Side-chain replacements in a minibinder against streptococcal Asp3

The target is accessory secretory protein Asp3 from Streptococcus.

Target sequence: MFRNKKSEILWGLNHKAYMYGSKIVKRQDGSVQFYNPLVPSGTEIQSWVAIQNYQADRTQPALPLLKKGHSYDLTANLEAVPTGSVFLKVSFLDRYDNEIKQLIEKSTHMTFIYPHEAYTYRISLLSAGVKELDFYNLKLEETGEEHV

Starting binder sequence: QSEEEEYKEFIKEYKEEYEELEKKYGGGVKIEYEGDPANLEDVMEYMKQSLKANKAYLKKRKEGASEEDEEEYHREMEEIERAFEEKRRRRAAQ

Predicted complex (target, then binder):
């Protein structure tokens, strides 16, 4: 390995907000196809947390623990119809689940520094009018230490 | 009859039953599976349990489901998904 640790995060459990009127195709490799032509813009399609609750989340993929002050590349490997209709959101949370900072990108790629004051973080996919989604995975890779 | 023929027959029945569910109650979550059928029995069980849970809840919803009914449905669906994903992950790790 000639690069920093890279984590793969799969879809996991379906997000309950899309139970009604949805068609979901589960694939052997853990990828999914999601179809719902009535998804409102701004709706959270799926989310992941760095959960330490051993009993409740054994089957849901957990986000990796991140190093404070280090830089990361987040890539969502997905195809959305219409193109560009899914946004990436990263929320940094304190120990009381208050959002202390958030980042939203209108693309499937984001770079960020994990804040020193963050207790944990959450990654979300937001609809910007999505009707059909082929989701393969998230890739999260450490790219370096904090510069400035 | 072979496991593959049983699966094809099940899928036909599942689709027909789901279509009737949509007509009568306005639809729920339609679950399908694609891929190498390493364990067709697990896939059929997952789809069967999901359909059963959807039918029970959609009937209650049409009759005036409570918030407690909705939360029970969500818990049941999540449990069904967890059971399937656990089996799938165990097989993928072999």
């Amino acid at each position: 390995m000639f690069r920093n640790k890279k984590s793969e995060i799969l879809w996991g459990l379906n997000h309950k907000a899309y139970m009604y009127g949805s068609k979901i195709v589960k694939r052997q490799d853990g990828s999914v196809q999601f179809y719902n032509p009535l998804v409102p813009s701004g709706t959270e399609i799926q989310s992941w947390v760095a959960i330490q609750n051993y009993q409740a989340d054994r089957t849901q993929p957990a986000l990796p623990l991140l190093k404070k002050g280090h830089s990361y590349d987040l890539t969502a490997n997905l195809e959305a119809v219409p193109t560009g209709s899914v946004f990436l959101k990263v929320s940094f949370l304190d120990r009381y689940d208050n959002e202390i900072k958030q980042l939203i990108e209108k693309s499937t790629h984001m770079t960020f520094i994990y804040p020193h004051e963050a207790y944990t973080y959450r990654i979300s996919l937001l609809s910007a009018g999505v009707k059909e989604l082929d989701f393969y995975n998230l890739k999260l890779e450490e790219t370096g230490e904090e510069h400035v | 009859q072979s496991e593959e023929e049983e699966y094809k027959e099940f899928i036909k029945e599942y689709k027909e039953e789901y279509e009737e569910l949509e007509k009568k109650y306005g639809g729920g979550v339609k679950i399908e599976y694609e891929g190498d059928p390493a364990n067709l029995e697990d896939v059929m069980e997952y789809m069967k349990q999901s359909l059963k849970a959807n039918k029970a809840y959609l009937k209650k919803r049409k009759e005036g489901a409570s918030e407690e009914d909705e939360e029970e449905y969500h818990r049941e669906m999540e449990e069904i998904e967890r059971a399937f994903e656990e089996k799938r992950r165990r097989r993928a790790a072999q």

All structures and effects on binding described here are computed, and none has been tested by experiment.

1. The first design replaces E with W at binder position 81, in the third helix. E81 lies against target N14 and hydrogen-bonds to it, including to its backbone. The variant is predicted to bind much worse and has no reliable placement on the target. A bulky indole cannot accept hydrogen bonds as a carboxylate does, and it may also crowd this target loop. E81 is retained.

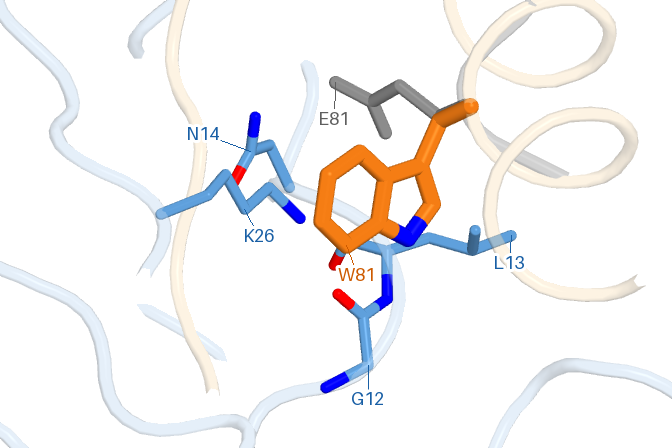
E to W at position 81, overlaid on the earlier pose near target G12, L13, N14 and K26, with the old side chain gray, the new one orange and target residues blue. These views use one predicted model apiece and draw its polar contacts as dashes; the text follows the consensus of the predictions, so the two can differ.

2. Y changes to L at position 73, also in the binder's third helix, where the tyrosine only grazes target M19. This replacement is expected to hurt, and the model no longer settles on a binding arrangement. So light a contact does not explain the result, although the ring may help support the binder's own fold. The starting sequence remains the best design so far.

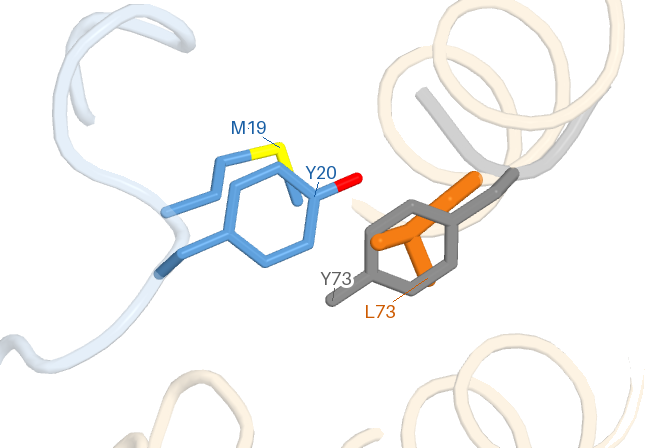
Y to L at position 73, overlaid on the earlier pose near target M19 and Y20.

3. At position 28, in the loop before the binder's strand, G changes to V. The glycine forms a backbone hydrogen bond with target G21. The modelled interaction gets stronger. V28 only brushes target G21 and S22, while binder G27 takes over the bond to G21. Binder H74 moves from target K16 and M19 to H15, which binder E78 also reaches, and binder I31 leaves target I24. The benefit probably comes from a reshaped loop, since the valine itself touches so little. V28 is carried forward.

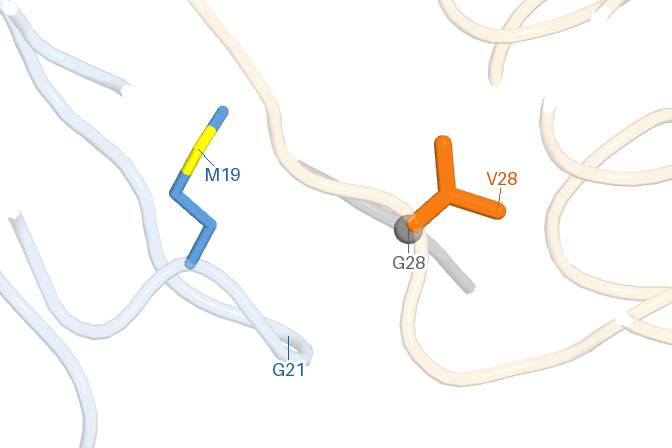
G to V at position 28, with target M19 and G21.

4. The next design changes E to L at position 32 in the binder's strand. E32 pairs through its backbone with target I24 and K26 and rests against V25. The replacement is predicted to impair binding severely, leaving no dependable pose. Leucine could in principle make the same backbone bonds, which points to the side chain. An acid may suit a strand bearing target K23, with which E32 forms a salt bridge in the starting design. E32 stays.

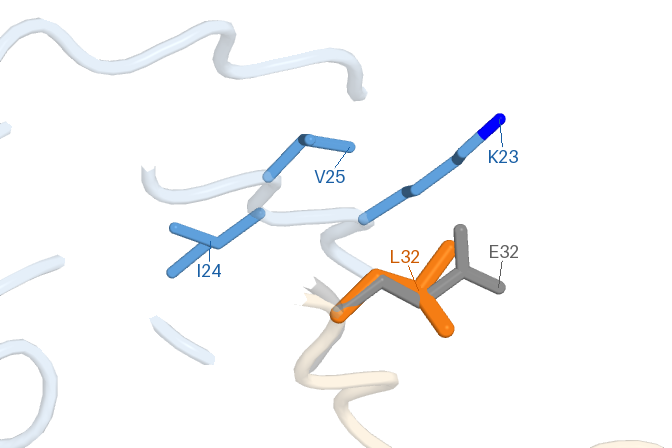
E to L at position 32, with target K23, I24 and V25.

5. R changes to N at position 75 in the third helix, where the arginine has no persistent contact with the target. The replacement is predicted to be harmless but brings no gain. The asparagine makes no lasting contact either, consistent with a position outside the interface. It is not adopted.

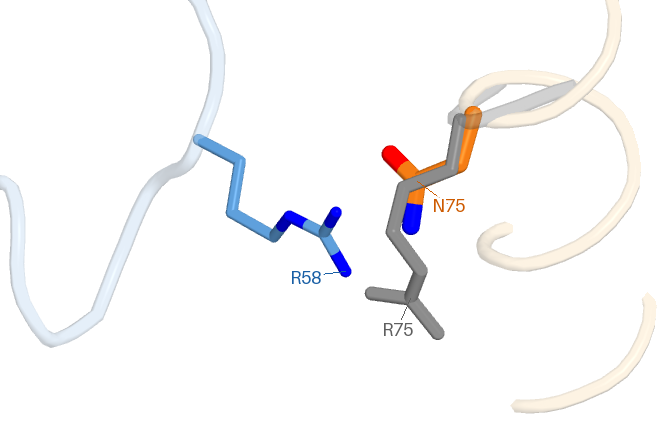
R to N at position 75, with target R58.

6. In the loop after the binder's strand, G changes to P at position 35. The glycine lightly touches target Q28. This design is predicted to bind better, although the proline has no stable contact of its own. Neighbouring binder E34 now lies against target R27, giving up its salt bridge to that residue, its contact with V25 and its backbone bond with Q28. These shifts do not account for the gain, which may come from proline stiffening the loop. P35 joins V28 in the best design so far.

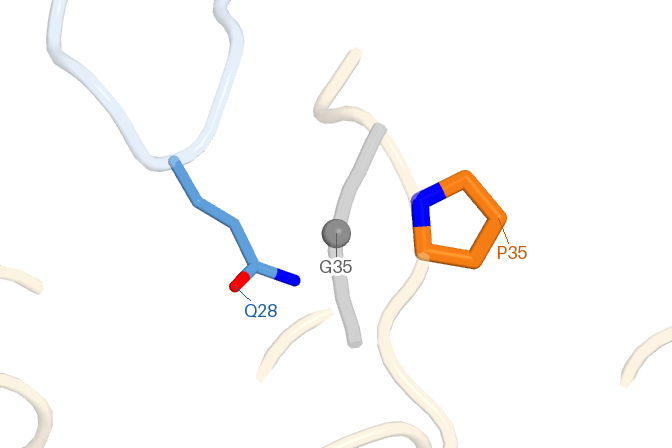
G to P at position 35, with target Q28.

7. Two binder replacements are made together: V to L at position 28 and E to Q at position 34. V28 skims target G21 and S22, while E34 shares a backbone hydrogen bond with target K26 and lies against R27. The modelled interaction gets much weaker, and the binder's placement becomes uncertain. Leucine may fit the loop poorly, or removing a negative charge beside the basic target residues may be costly. Neither replacement is tested alone, and both are dropped.

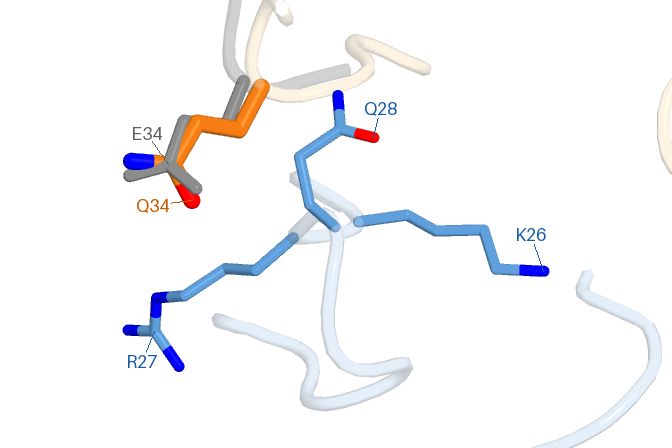
E to Q at position 34, with target K26, R27 and Q28.

8. R changes to Q at position 61 in the binder's second helix, where the arginine rests against target Y20. The change is predicted to be very harmful, with no trustworthy complex emerging. Glutamine is shorter and uncharged, so it probably cannot reproduce the way a long, cationic side chain lies against an aromatic ring. R61 is kept.

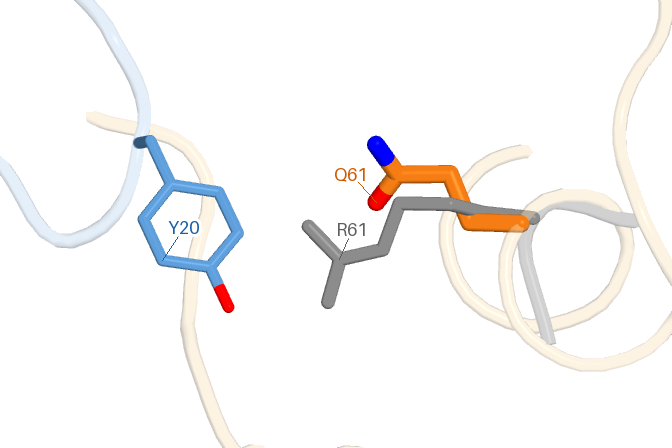
R to Q at position 61, overlaid on the earlier pose near target Y20.

9. Binder position 32 is varied again, this time from E to I. The glutamate still pairs with the backbone of target I24 and K26 and touches V25. This design is predicted to bind far worse and yields no well-defined pose. Isoleucine generally favors strands, yet it fares as poorly as leucine. The two results suggest that this position needs polarity or negative charge, despite the neighbouring target valine. E32 again stays.

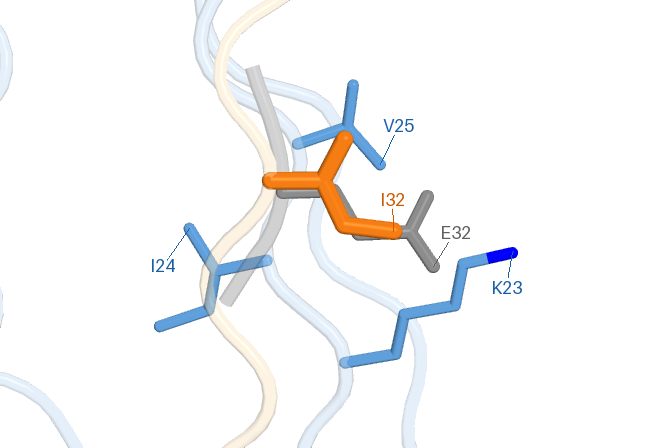
E to I at position 32, with target K23, I24 and V25.

10. K changes to M at position 30 in the binder's strand. K30 makes backbone hydrogen bonds with target S22 and I24 and lies alongside K23. The replacement is expected to hurt greatly, and the model cannot place the binder with assurance. Methionine keeps a long, flexible side chain and the same backbone groups, so the contacts offer no clear explanation. The best design so far keeps K30.

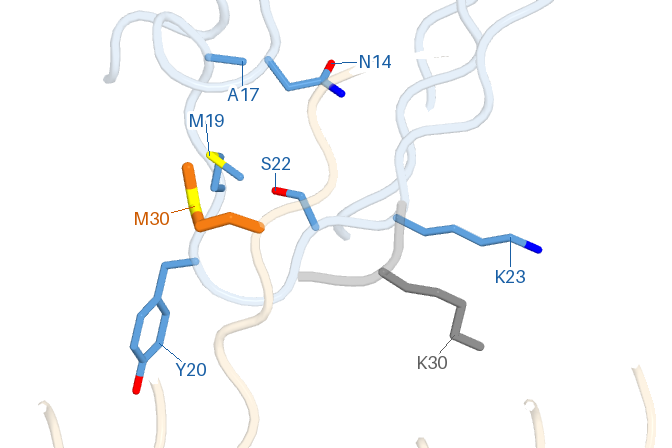
K to M at position 30, overlaid on the earlier pose near target N14, A17, M19, Y20, S22 and K23.

11. At binder loop position 27, G changes to P. The glycine holds the backbone hydrogen bond with target G21. The replacement is predicted to improve binding. That bond disappears, but P27 sits against target Y20, and binder V29 gains a backbone bond with M19 and a contact with I24. Binder M77 also reaches target M19, while binder E78 leaves T59. Proline likely restricts the loop to a useful shape while offering its ring to the tyrosine. P27 is carried forward.

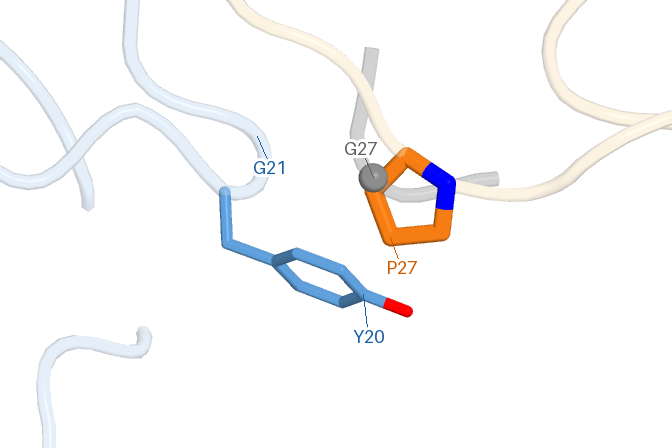
G to P at position 27, with target Y20 and G21.

12. This design combines V to N at position 29 with K to M at position 30. Binder V29 bonds to target M19 through its backbone and touches M19, S22 and I24, while K30 pairs with the backbone of S22 and I24. Together the replacements are predicted to be helpful, and the binder shifts on the target. N29 hydrogen-bonds to the backbone of target M19, Y20, G21 and S22 and stays against M19. M30 preserves the strand pairing and lies along target K23, which also gains a salt bridge from binder E22 and a hydrogen bond from the V28 backbone. Binder I31 reaches target H15, while binder Y33, Y73 and H74 lose contact with R27, M19 and H15, respectively. An amide that both donates and accepts hydrogen bonds plausibly suits the exposed target backbone. However, N29 is never tested alone, and the different result for M30 in design 10 could reflect N29, P27 or both. Both replacements are adopted.

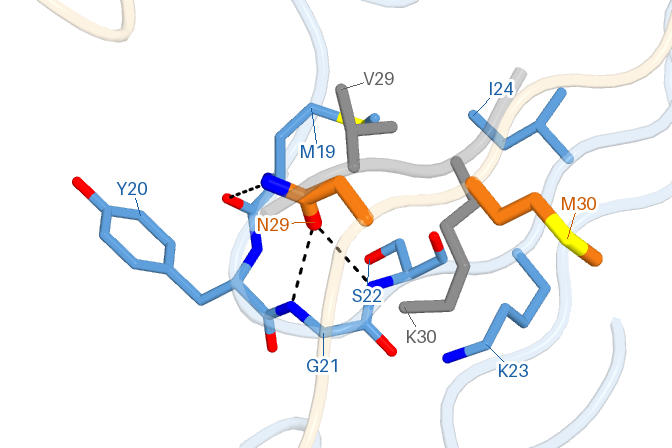
V to N at position 29 and K to M at position 30, with target M19, Y20, G21, S22, K23 and I24.

13. Y changes to L at position 46 in the binder's second helix, where the ring makes only glancing contact with target H15. Predicted binding is essentially unchanged. L46 has no sustained target contact. Binder E70 and E78 gain contacts with target Y20 and H15, while binder I31, E81 and E85 lose contacts with M19, H15 and L13, respectively. The position appears peripheral, and the replacement is not kept.

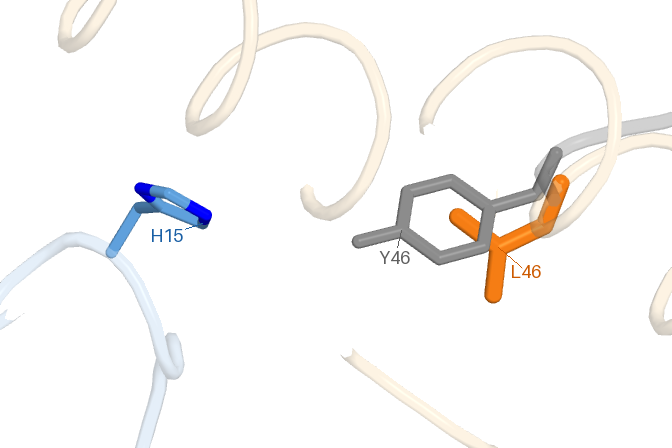
Y to L at position 46, with target H15.

14. P changes to A at binder position 27. In the shifted pose, the proline only brushes target G21 and L38. The modelled interaction stays about as strong. A27 still grazes G21, while binder E85 leaves target T59 and binder R89 moves away from the like-charged R58. The proline ring therefore seems dispensable in this arrangement, though P27 remains in the best design so far.

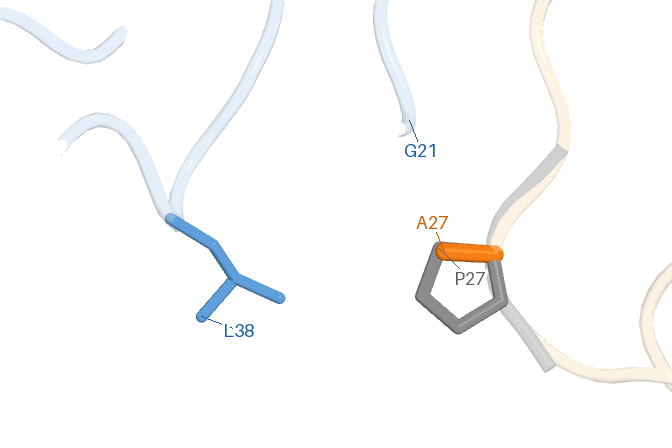
P to A at position 27, with target G21 and L38.

15. In the binder's third helix, H changes to M at position 74. The histidine lies against target M19 and Y20. The replacement is predicted to impair binding. M74 keeps the Y20 contact but loses M19, binder I31 and M77 lose target H15, and binder E78 moves from K16 to H15. A compact, flat ring may fit this surface better than a flexible chain does. H74 is retained.

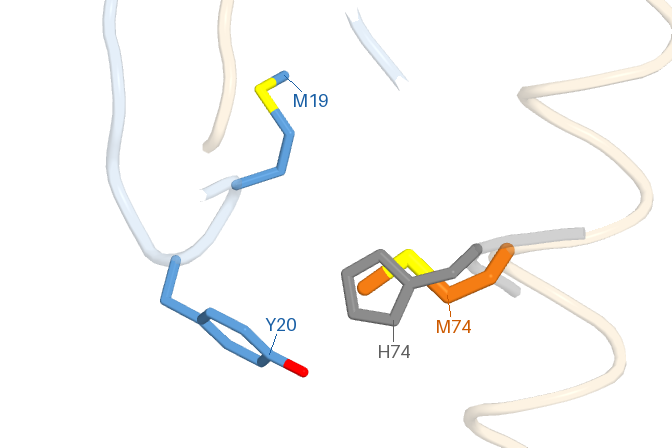
H to M at position 74, with target M19 and Y20.

The best design overall is design 12, which carries P27, V28, N29, M30 and P35. It is predicted to bind much better than the starting binder, and its interface is modelled with confidence.

Final binder sequence: QSEEEEYKEFIKEYKEEYEELEKKYGPVNMIEYEPDPANLEDVMEYMKQSLKANKAYLKKRKEGASEEDEEEYHREMEEIERAFEEKRRRRAAQ

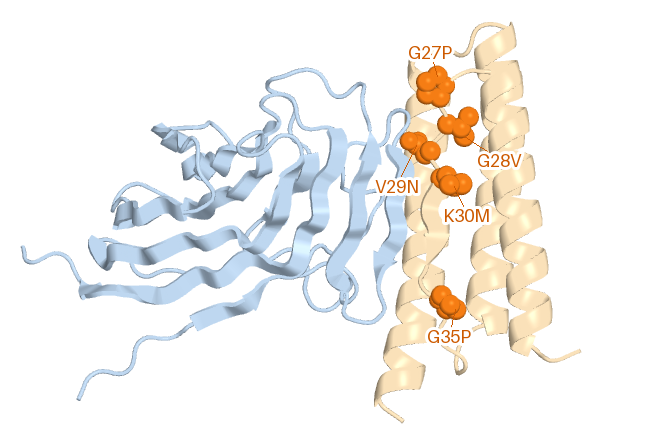
The whole final complex, with the target pale blue, the binder pale orange and the side chains that differ from the start shown as orange spheres.

The predictions favor a binder that pairs its backbone, through positions 30, 32 and 34, with target S22, I24 and K26. Glutamate is preferred to leucine or isoleucine at 32, and keeping it at 34 is the cautious choice. The flanking loops do better with residues more constrained than glycine: valine at 28, proline at 35, and proline or, in the final setting, alanine at 27. Asparagine at 29 engages the target backbone from M19 to S22, and methionine at 30 is supported only in its company.

On the helices, the predictions favor glutamate at 81 for target N14, a histidine ring at 74 for M19 and Y20, and retention of R61 and Y73, although these last two are not among the final design's main contacts. Binder E22, E78, R82 and E85 form modelled salt bridges with target K23, K16, D57 and K26, respectively, but are not tested by replacement. Positions 46 and 75 tolerate the changes tried. The changes to avoid, by these predictions, are hydrophobic residues in place of the acids at 32 and 81, glutamine at 61, leucine at 73, methionine at 74, and L28 combined with Q34.